User: Here is the target, an MCM winged-helix domain-containing protein from Methanobrevibacter: MKTITKKEKKVLDQIRKFDEDYDGDIPQEVLQSELQIHEYQLYEILNSLKRKGIIEYDDNRVKLLDIKEKINTVDSKQDVIDAEIDQIEEKSIELIKSIVHDGVVPKYVLEGNLLYGPLKLSDFRMYHVVISLTNKGIIKPVLRYGEQYYRLMLTEED

And here is the starting minibinder: NELEEFYEFLLDMRRTSIRSYQYFMKQAIAKGDAEKMIEIKSRFVEQMSKLEKLIAEVEEEIREEQ

The predicted pose of the binder on its target:
């Protein structure tokens, strides 16, 4: 799930409206005129949407990317929360890499390492991380001999 | 239904939490790490208290919808 601010949603909604009319090549000045927004504010919002992988933005042209992901809208304080979650996820991946054996680890071992190991996540935060990594395809639950494991889907070396 | 699915998820959390606790407590005992043993027990007791309360609330909601 991708998370955007209310201001970003307003711009994205306009991009969606123009997408078909401009054949996926929307001039920035058209968006600026329609939204009646300062050029610099629009520039910042478009770059934020680009960094989030929602649009392509180059040479003052905007292209809506084909995303199937659900987009959740929050105010600007939520952007800080999302950044913190991404950092926790990266630390969790490194921890998981350190505990897998033949690419798998029992569910209770993985979750217990997130709770009782160096990250010391709350139970709510731990399950949020596990669900997020699963939805992103980074880990996959597997059932082996009546026991639940996680498989790490990342390649360790390049 | 969604309430029953949430209930089954909570039961799975409880089962897994107990198993995680047992595993990590055994390791702490084997190492003689008293500080870790205290930490693990404190975290588990707090977590389980909240989870059992939530499970009981969901069980009551399920009975009310029947």
């Amino acid at each position: 799930m991708k998370t955007i601010t209310k201001k970003e949603k307003k711009v994205l909604d306009q991009i969606r409206k123009f997408d078909e009319d401009y054949d996926g090549d929307i001039p920035q000045e058209v968006l600026q005129s329609e939204l009646q927004i300062h050029e610099y504010q629009l520039y910042e919002i478009l770059n934020s949407l680009k960094r989030k992988g929602i649009i392509e933005y180059d040479d003052n042209r905007v292209k809506l990317l084909d995303i199937k992901e659900k987009i959740n809208t929050v105010d600007s304080k939520q952007d800080v929360i999302d950044a913190e979650i991404d950092q926790i996820e990266e630390k969790s991946i490194e921890l998981i890499k350190s505990i897998v054996h033949d690419g798998v680890v029992p569910k209770y071992v993985l979750e217990g390492n997130l709770l009782y190991g160096p990250l010391k996540l709350s139970d709510f935060r731990m399950y949020h991380v596990v669900i997020s990594l699963t939805n992103k395809g980074i880990i996959k639950p597997v059932l082996r001999y009546g026991e639940q494991y996680y498989r790490l889907m990342l390649t360790e070396e390049d | 239904n969604e309430l029953e699915e949430f209930y089954e998820f909570l039961l799975d959390m409880r089962r897994t939490s107990i198993r995680s606790y047992q595993y990590f407590m055994k390791q702490a005992i084997a190492k003689g790490d008293a500080e870790k043993m205290i930490e693990i027990k404190s975290r588990f007791v707090e977590q389980m208290s909240k989870l059992e309360k939530l499970i009981a609330e969901v069980e009551e909601e399920i009975r009310e919808e029947q």

Where do they meet?

Expert: The binder's two helices lie against a largely helical target surface running from Lys107 to Tyr127, where tyrosines sit among charged residues. All structures and effects described here are unverified predictions from a model, not measurements. The starting design is our first reference.

User: Would F9M+D12Q+Y23L+F24M bind better or worse than the reference?

Expert: Far worse, by prediction, with no reliable pose. The edits remove Asp12's salt bridge to target Lys107 and two first-helix rings: Tyr23, against target Tyr108 and Val109, and Phe24, against target Gly112, Asn113 and Tyr116.

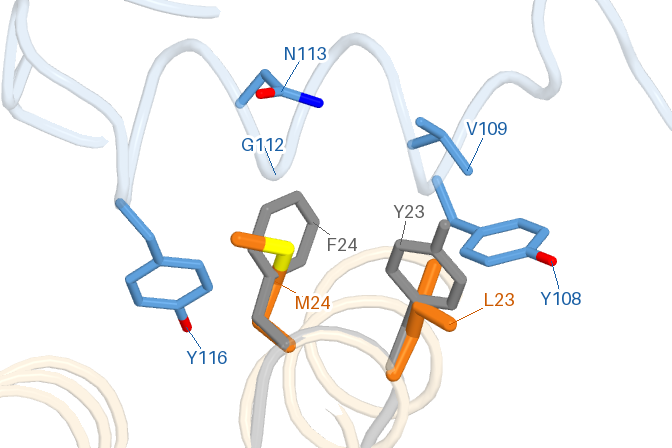
F24M and Y23L on the reference pose near target Tyr108 and Tyr116, with old side chains gray, new ones orange and target residues blue. In every panel, a dashed line is a polar contact in that particular model; the text counts only contacts that most of the models share.

User: What is the impact of Y23N+F24Q on binding strength?

Expert: Predicted strength falls sharply, and the binder finds no settled position. Polar amides probably cover this patch poorly compared with the two rings.

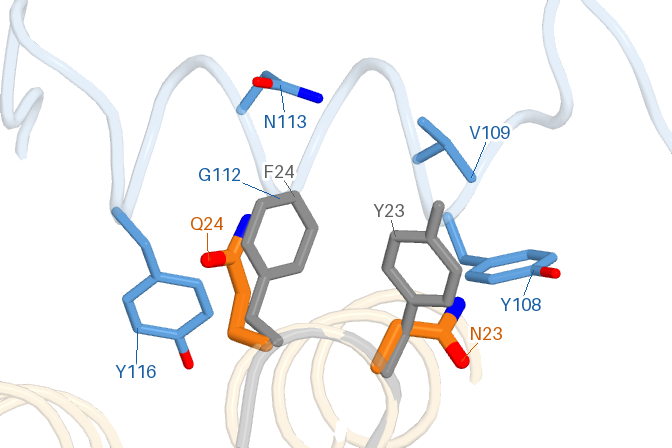
F24Q and Y23N on the reference pose near target Tyr108 and Tyr116.

User: How does F44L+Q47E change affinity?

Expert: It probably lowers it greatly; the pose becomes uncertain. On the second helix, Phe44 only grazes target Tyr116, while Gln47 rests against target Asp123, which could repel a glutamate.

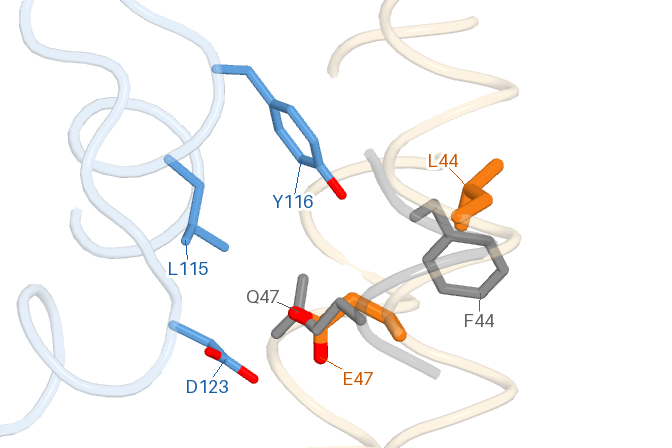
Q47E and F44L on the reference pose near target Tyr116 and Asp123.

User: What happens to binding with F9H+F24H?

Expert: It likely drops a long way. Position 9 makes no lasting contact either way. His24 still meets target Gly112 and Tyr116 and hydrogen-bonds to Asn113, but binder Ser20 stops packing on target Tyr108. A polar bond may be poor compensation for a hydrophobic ring.

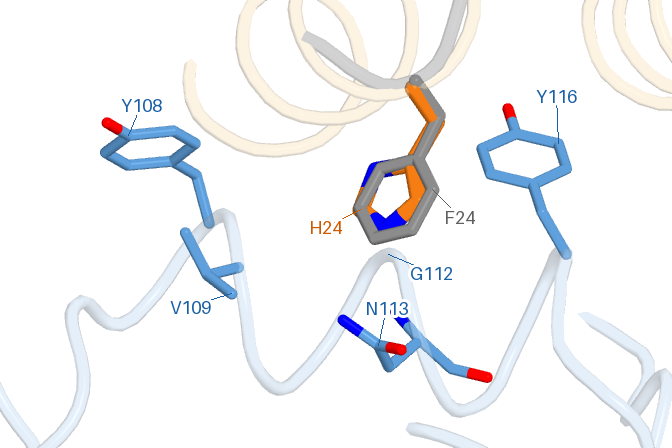
F24H overlaid near target Gly112, Asn113 and Tyr116.

User: Is S20G+F24I better or worse than the reference?

Expert: Worse, the model suggests. Ile24 keeps the phenylalanine's partners, but Gly20 gives up serine's hydrogen bond to the backbone of target Tyr108, and binder Lys36 loses its bond to target Tyr116. Glycine may also weaken the helix.

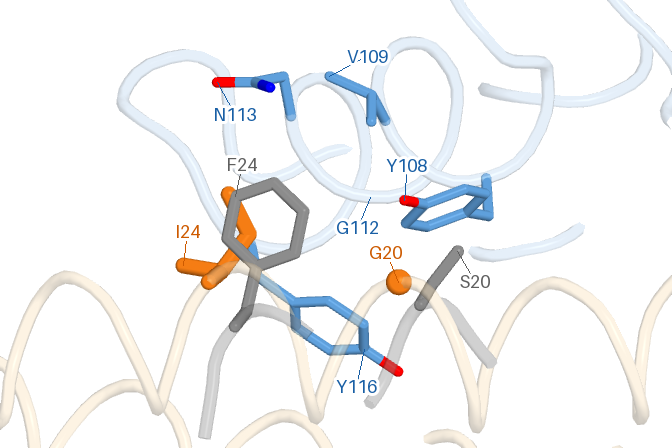
F24I and S20G near target Tyr108, Gly112 and Tyr116.

User: What does M13L+S20Q+K36I+E39D do to binding strength?

Expert: A large decrease is predicted, without a dependable pose. Met13 packs on target Tyr127, Ser20 and Lys36 bond to target backbone, and Glu39 pairs with target Lys120. Glutamine may crowd serine's spot, but no edit is isolated.

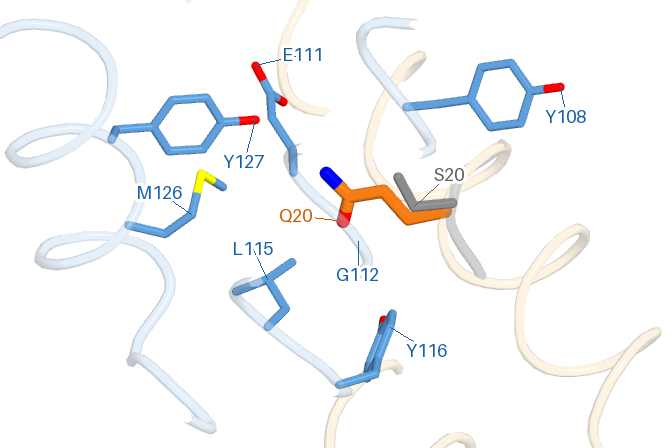
S20Q on the reference pose near target Tyr108 and Gly112.

User: How does affinity respond to M13F+R43W?

Expert: It probably plunges, with no convincing placement. Besides the change beside target Tyr127, Arg43 is lost, which hydrogen-bonds to the backbone of target Leu115 and Leu121. Rigid tryptophan is unlikely to reproduce both bonds.

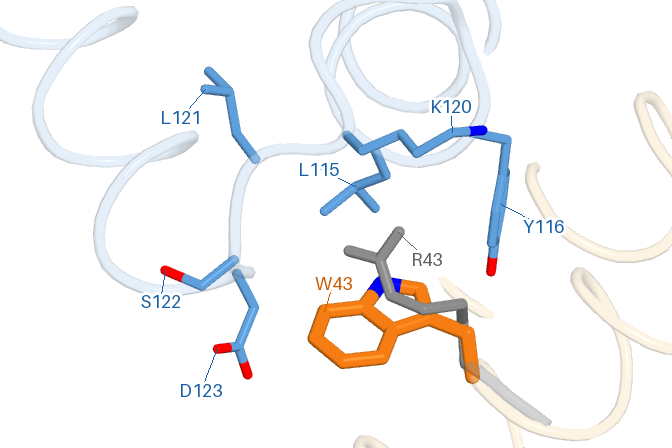
R43W on the reference pose near target Leu115 and Leu121.

User: What happens with F9I+F24Q+E39Y+I40M?

Expert: Binding likely falls steeply, and the pose is unresolved. Phe24 and Ile40, both against target Tyr116, change together, plausibly spoiling the cover over that ring. The salt bridge to target Lys120 also goes.

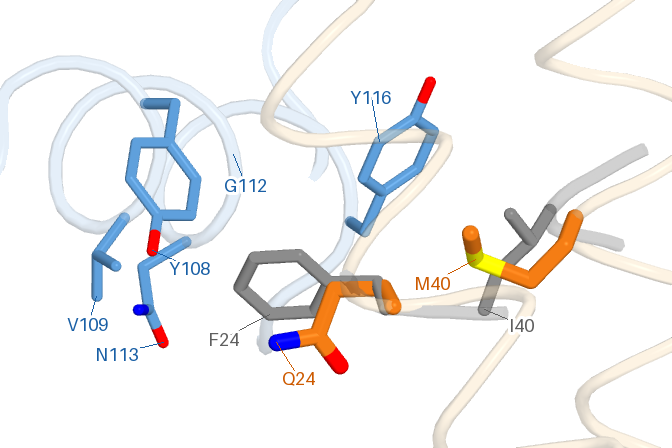
F24Q and I40M on the reference pose near target Tyr116.

User: Would F9Q+S17Q bind better or worse?

Expert: Better, by prediction, so it becomes the reference. Ser17 has no steady partner, whereas the longer Gln17 hydrogen-bonds to target Tyr127. That reach may explain the gain, since position 9 stays out of contact, though binder Ser20 loses its packing on target Tyr108.

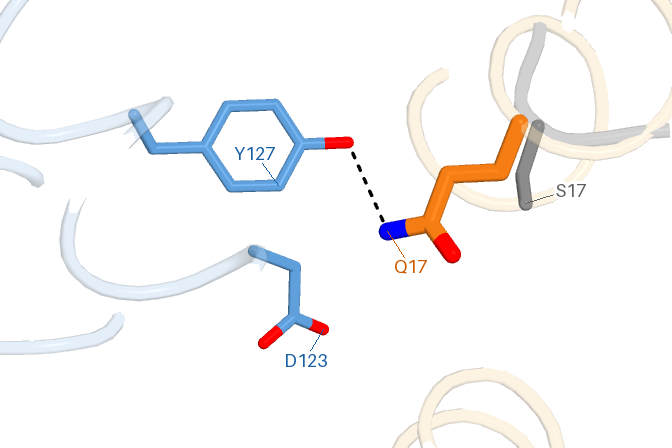
S17Q overlaid near target Asp123 and Tyr127.

User: What is the impact of M13R+F24T+L54R+E65I?

Expert: Predicted binding strength decreases greatly. Arg13 keeps target Tyr127 and adds target Tyr40, but Thr24 no longer touches target Asn113. Positions 54 and 65 make no steady contact. The smaller side chain at 24 is a plausible cost.

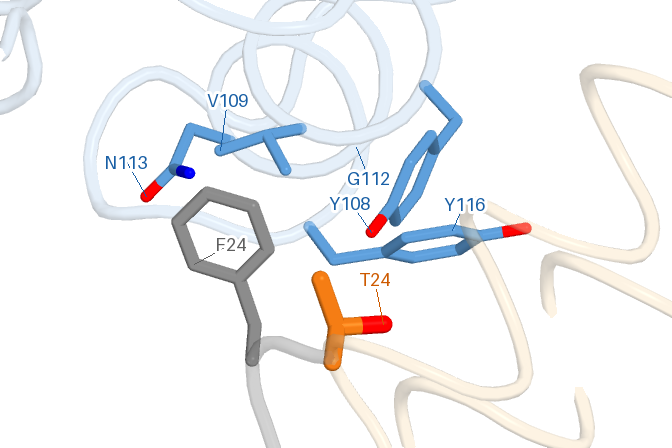
F24T near target Gly112, Asn113 and Tyr116.

User: How does E2M+E46A change affinity?

Expert: It probably leaves it about unchanged. Neither position holds the target before or after, and the reference stays.

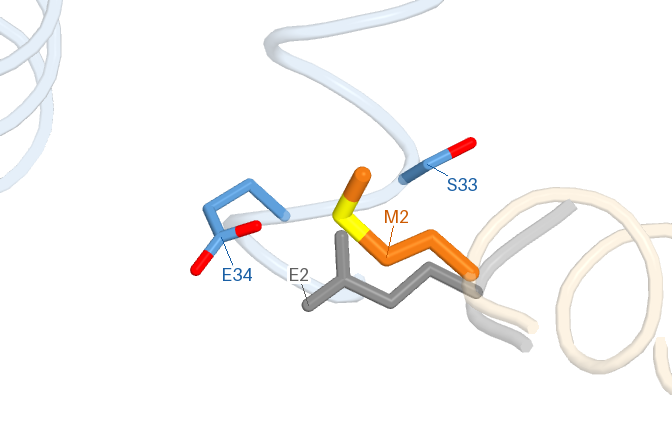
E2M overlaid near target Ser33 and Glu34.

User: What happens to binding with K26G+Q47F+L54E+E61K?

Expert: It likely goes up, making this the reference. Phe47 keeps glutamine's contact with target Asp123 and extends to Tyr127, where ring-on-ring packing may help. Glu54 hydrogen-bonds to target His38, Lys61 brushes target Gln36, and Gly26 has no partner. Binder Gln17 also gains a bond to target Glu111, so credit may be shared.

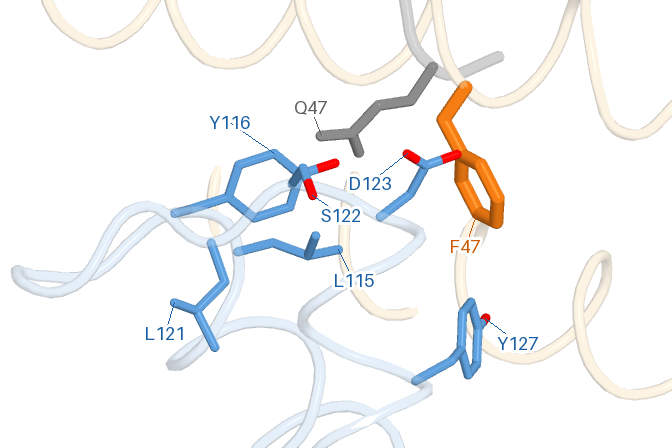
Q47F near target Asp123 and Tyr127.

User: Is N1S+Q17R+R19K+Y23F better or worse than that?

Expert: Better in the model, and all four edits carry forward. Arg17 gives up target Glu111 but keeps the bond to Tyr127, packs on Leu115 and forms a salt bridge with Asp123. This may outweigh Lys19 losing the bridge to target Glu147 and Phe23 losing target Val109. Both still touch target Tyr108; Ser1 makes no steady contact.

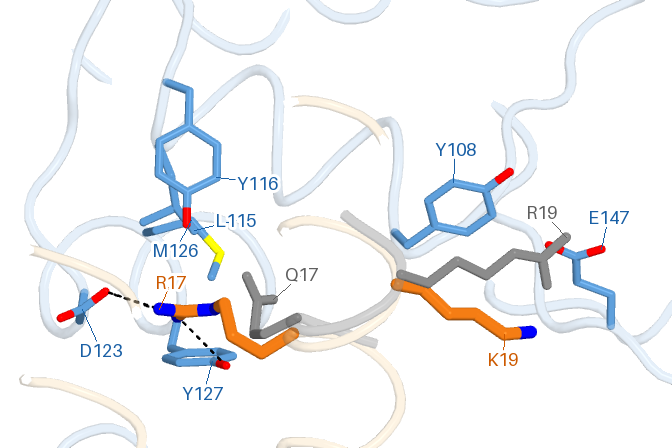
Q17R and R19K near target Tyr108, Asp123, Tyr127 and Glu147.

User: What does F6Y+M13E+F24H+F47M do to binding strength?

Expert: A steep decrease is expected, with no trustworthy pose. Four hydrophobic contacts change, including Phe6 against target Ile37 and His38. Replacing Met13 and Phe47 together may leave target Tyr127 poorly covered, and position 24 turns polar again.

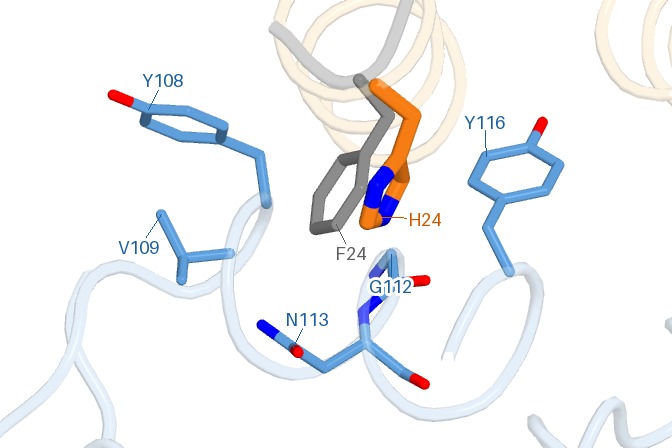
F24H on the reference pose near target Gly112 and Tyr116.

User: How does E2M+F6Y+D12N+K36A affect affinity?

Expert: Probably very little, so the reference stays. Salt bridges from Glu2 to target Lys10 and Asp12 to target Lys107 vanish, though Asn12 keeps a bond to target Gln148. Tyr6 and Ala36 lose their contacts too. These may be dispensable, or offset by separating Lys36 from the like-charged target Lys120.

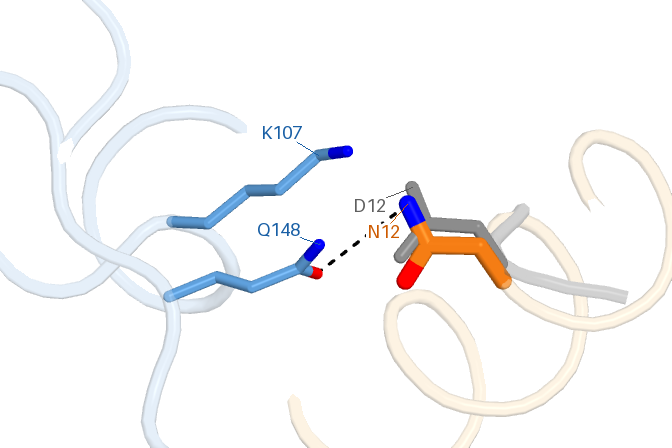
D12N near target Lys107 and Gln148.

User: What happens with E2Q+K19L+F24Y+F47K?

Expert: Binding likely goes far down. Gln2 loses its salt bridge, Leu19 still packs on target Tyr108, and Tyr24 adds hydrogen bonds to target Val109 and Asn113. Lys47 touches target Asp123 but misses Tyr127, a loss the extra bonds may not repay.

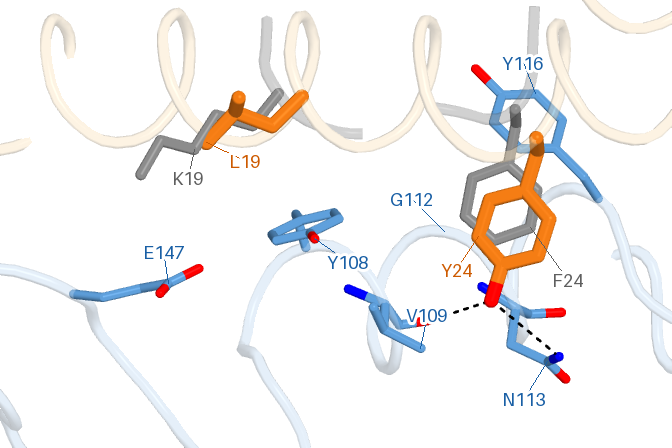
F24Y and K19L near target Tyr108, Val109 and Asn113.

User: Would R17L+I40L bind better or worse?

Expert: Worse, by prediction. Leu40 still packs on target Tyr116, but Leu17 can neither pair with target Asp123 nor hydrogen-bond to Tyr127. Binder Phe47 also slips off that tyrosine. Position 17 seems to need a polar tip.

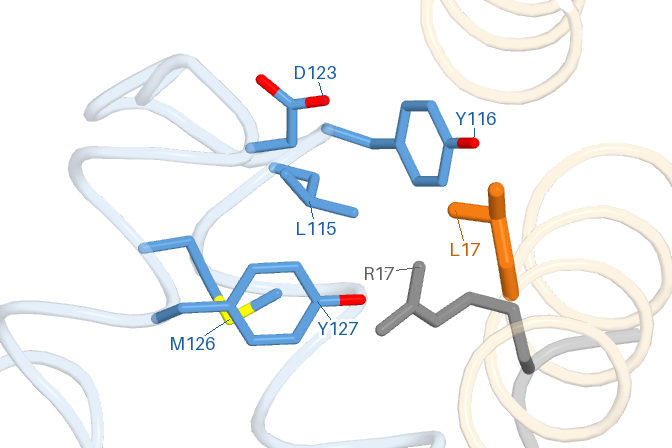
R17L near target Leu115, Asp123 and Tyr127.

User: What is the impact of L10I+R17Q?

Expert: Predicted binding strength decreases. Position 10 only skims target His38 either way. Gln17 bonds to target Glu111 and Tyr127 but lacks arginine's salt bridge and its packing on target Leu115, suggesting that charge and length both help.

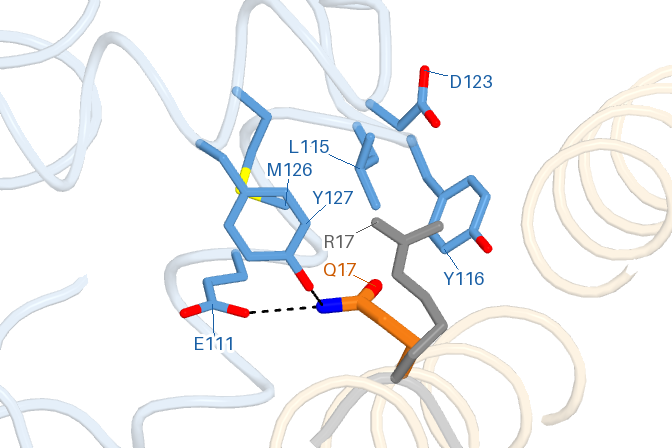
R17Q near target Glu111, Asp123 and Tyr127.

User: How does E2H+F47L change affinity?

Expert: It probably lowers it greatly. His2 loses the bridge to target Lys10, but that loss was tolerated earlier, which points toward position 47. Leu47 touches target Leu115 and Asp123 yet falls short of Tyr127.

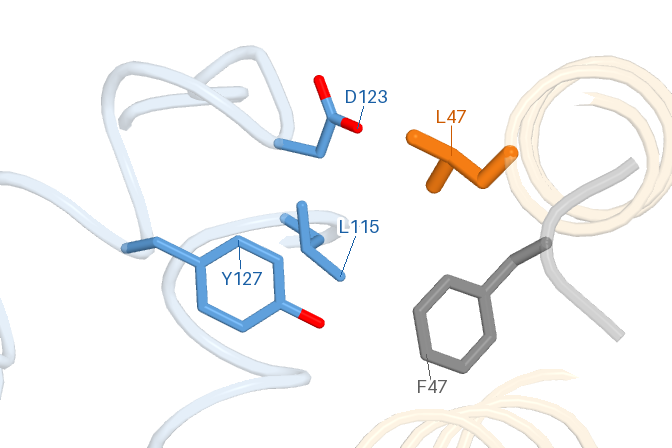
F47L near target Leu115, Asp123 and Tyr127.

User: Which design is best overall?

Expert: The one carrying N1S+F9Q+S17R+R19K+Y23F+K26G+Q47F+L54E+E61K, predicted to bind far better than the start, with a confidently modelled interface: SELEEFYEQLLDMRRTRIKSYQFFMGQAIAKGDAEKMIEIKSRFVEFMSKLEKEIAEVEEKIREEQ

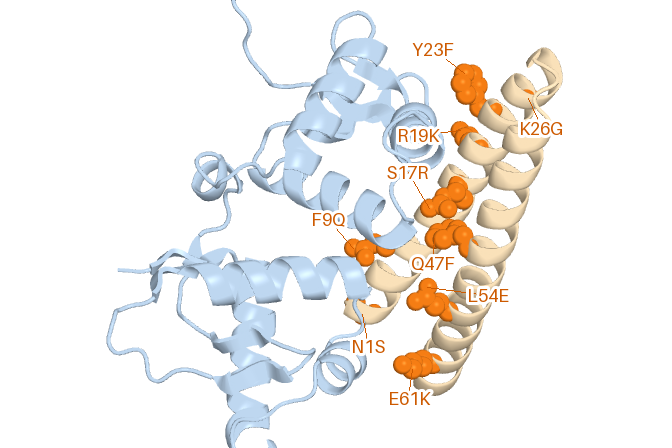
The final complex, target pale blue and binder pale orange, with changed side chains as orange spheres.

User: What does this target want from a binder?

Expert: The predictions favor covering its tyrosines. Binder Phe24 and Ile40 meet target Tyr116, binder Met13 and Phe47 meet Tyr127, and binder Thr16, Lys19, Ser20 and an aromatic residue at 23 meet Tyr108. They also favor long, positive side chains near target Asp123: binder Arg17 and Arg43 both pair with it, and Arg43 bonds to nearby target backbone.

They argue against giving up phenylalanine at binder positions 24 and 47, arginine at 17 and 43, or the small hydrogen-bonding serine at 20, while positions 2, 6, 12 and 36 look more forgiving. Since every variant combines edits, these single-position preferences remain inferences.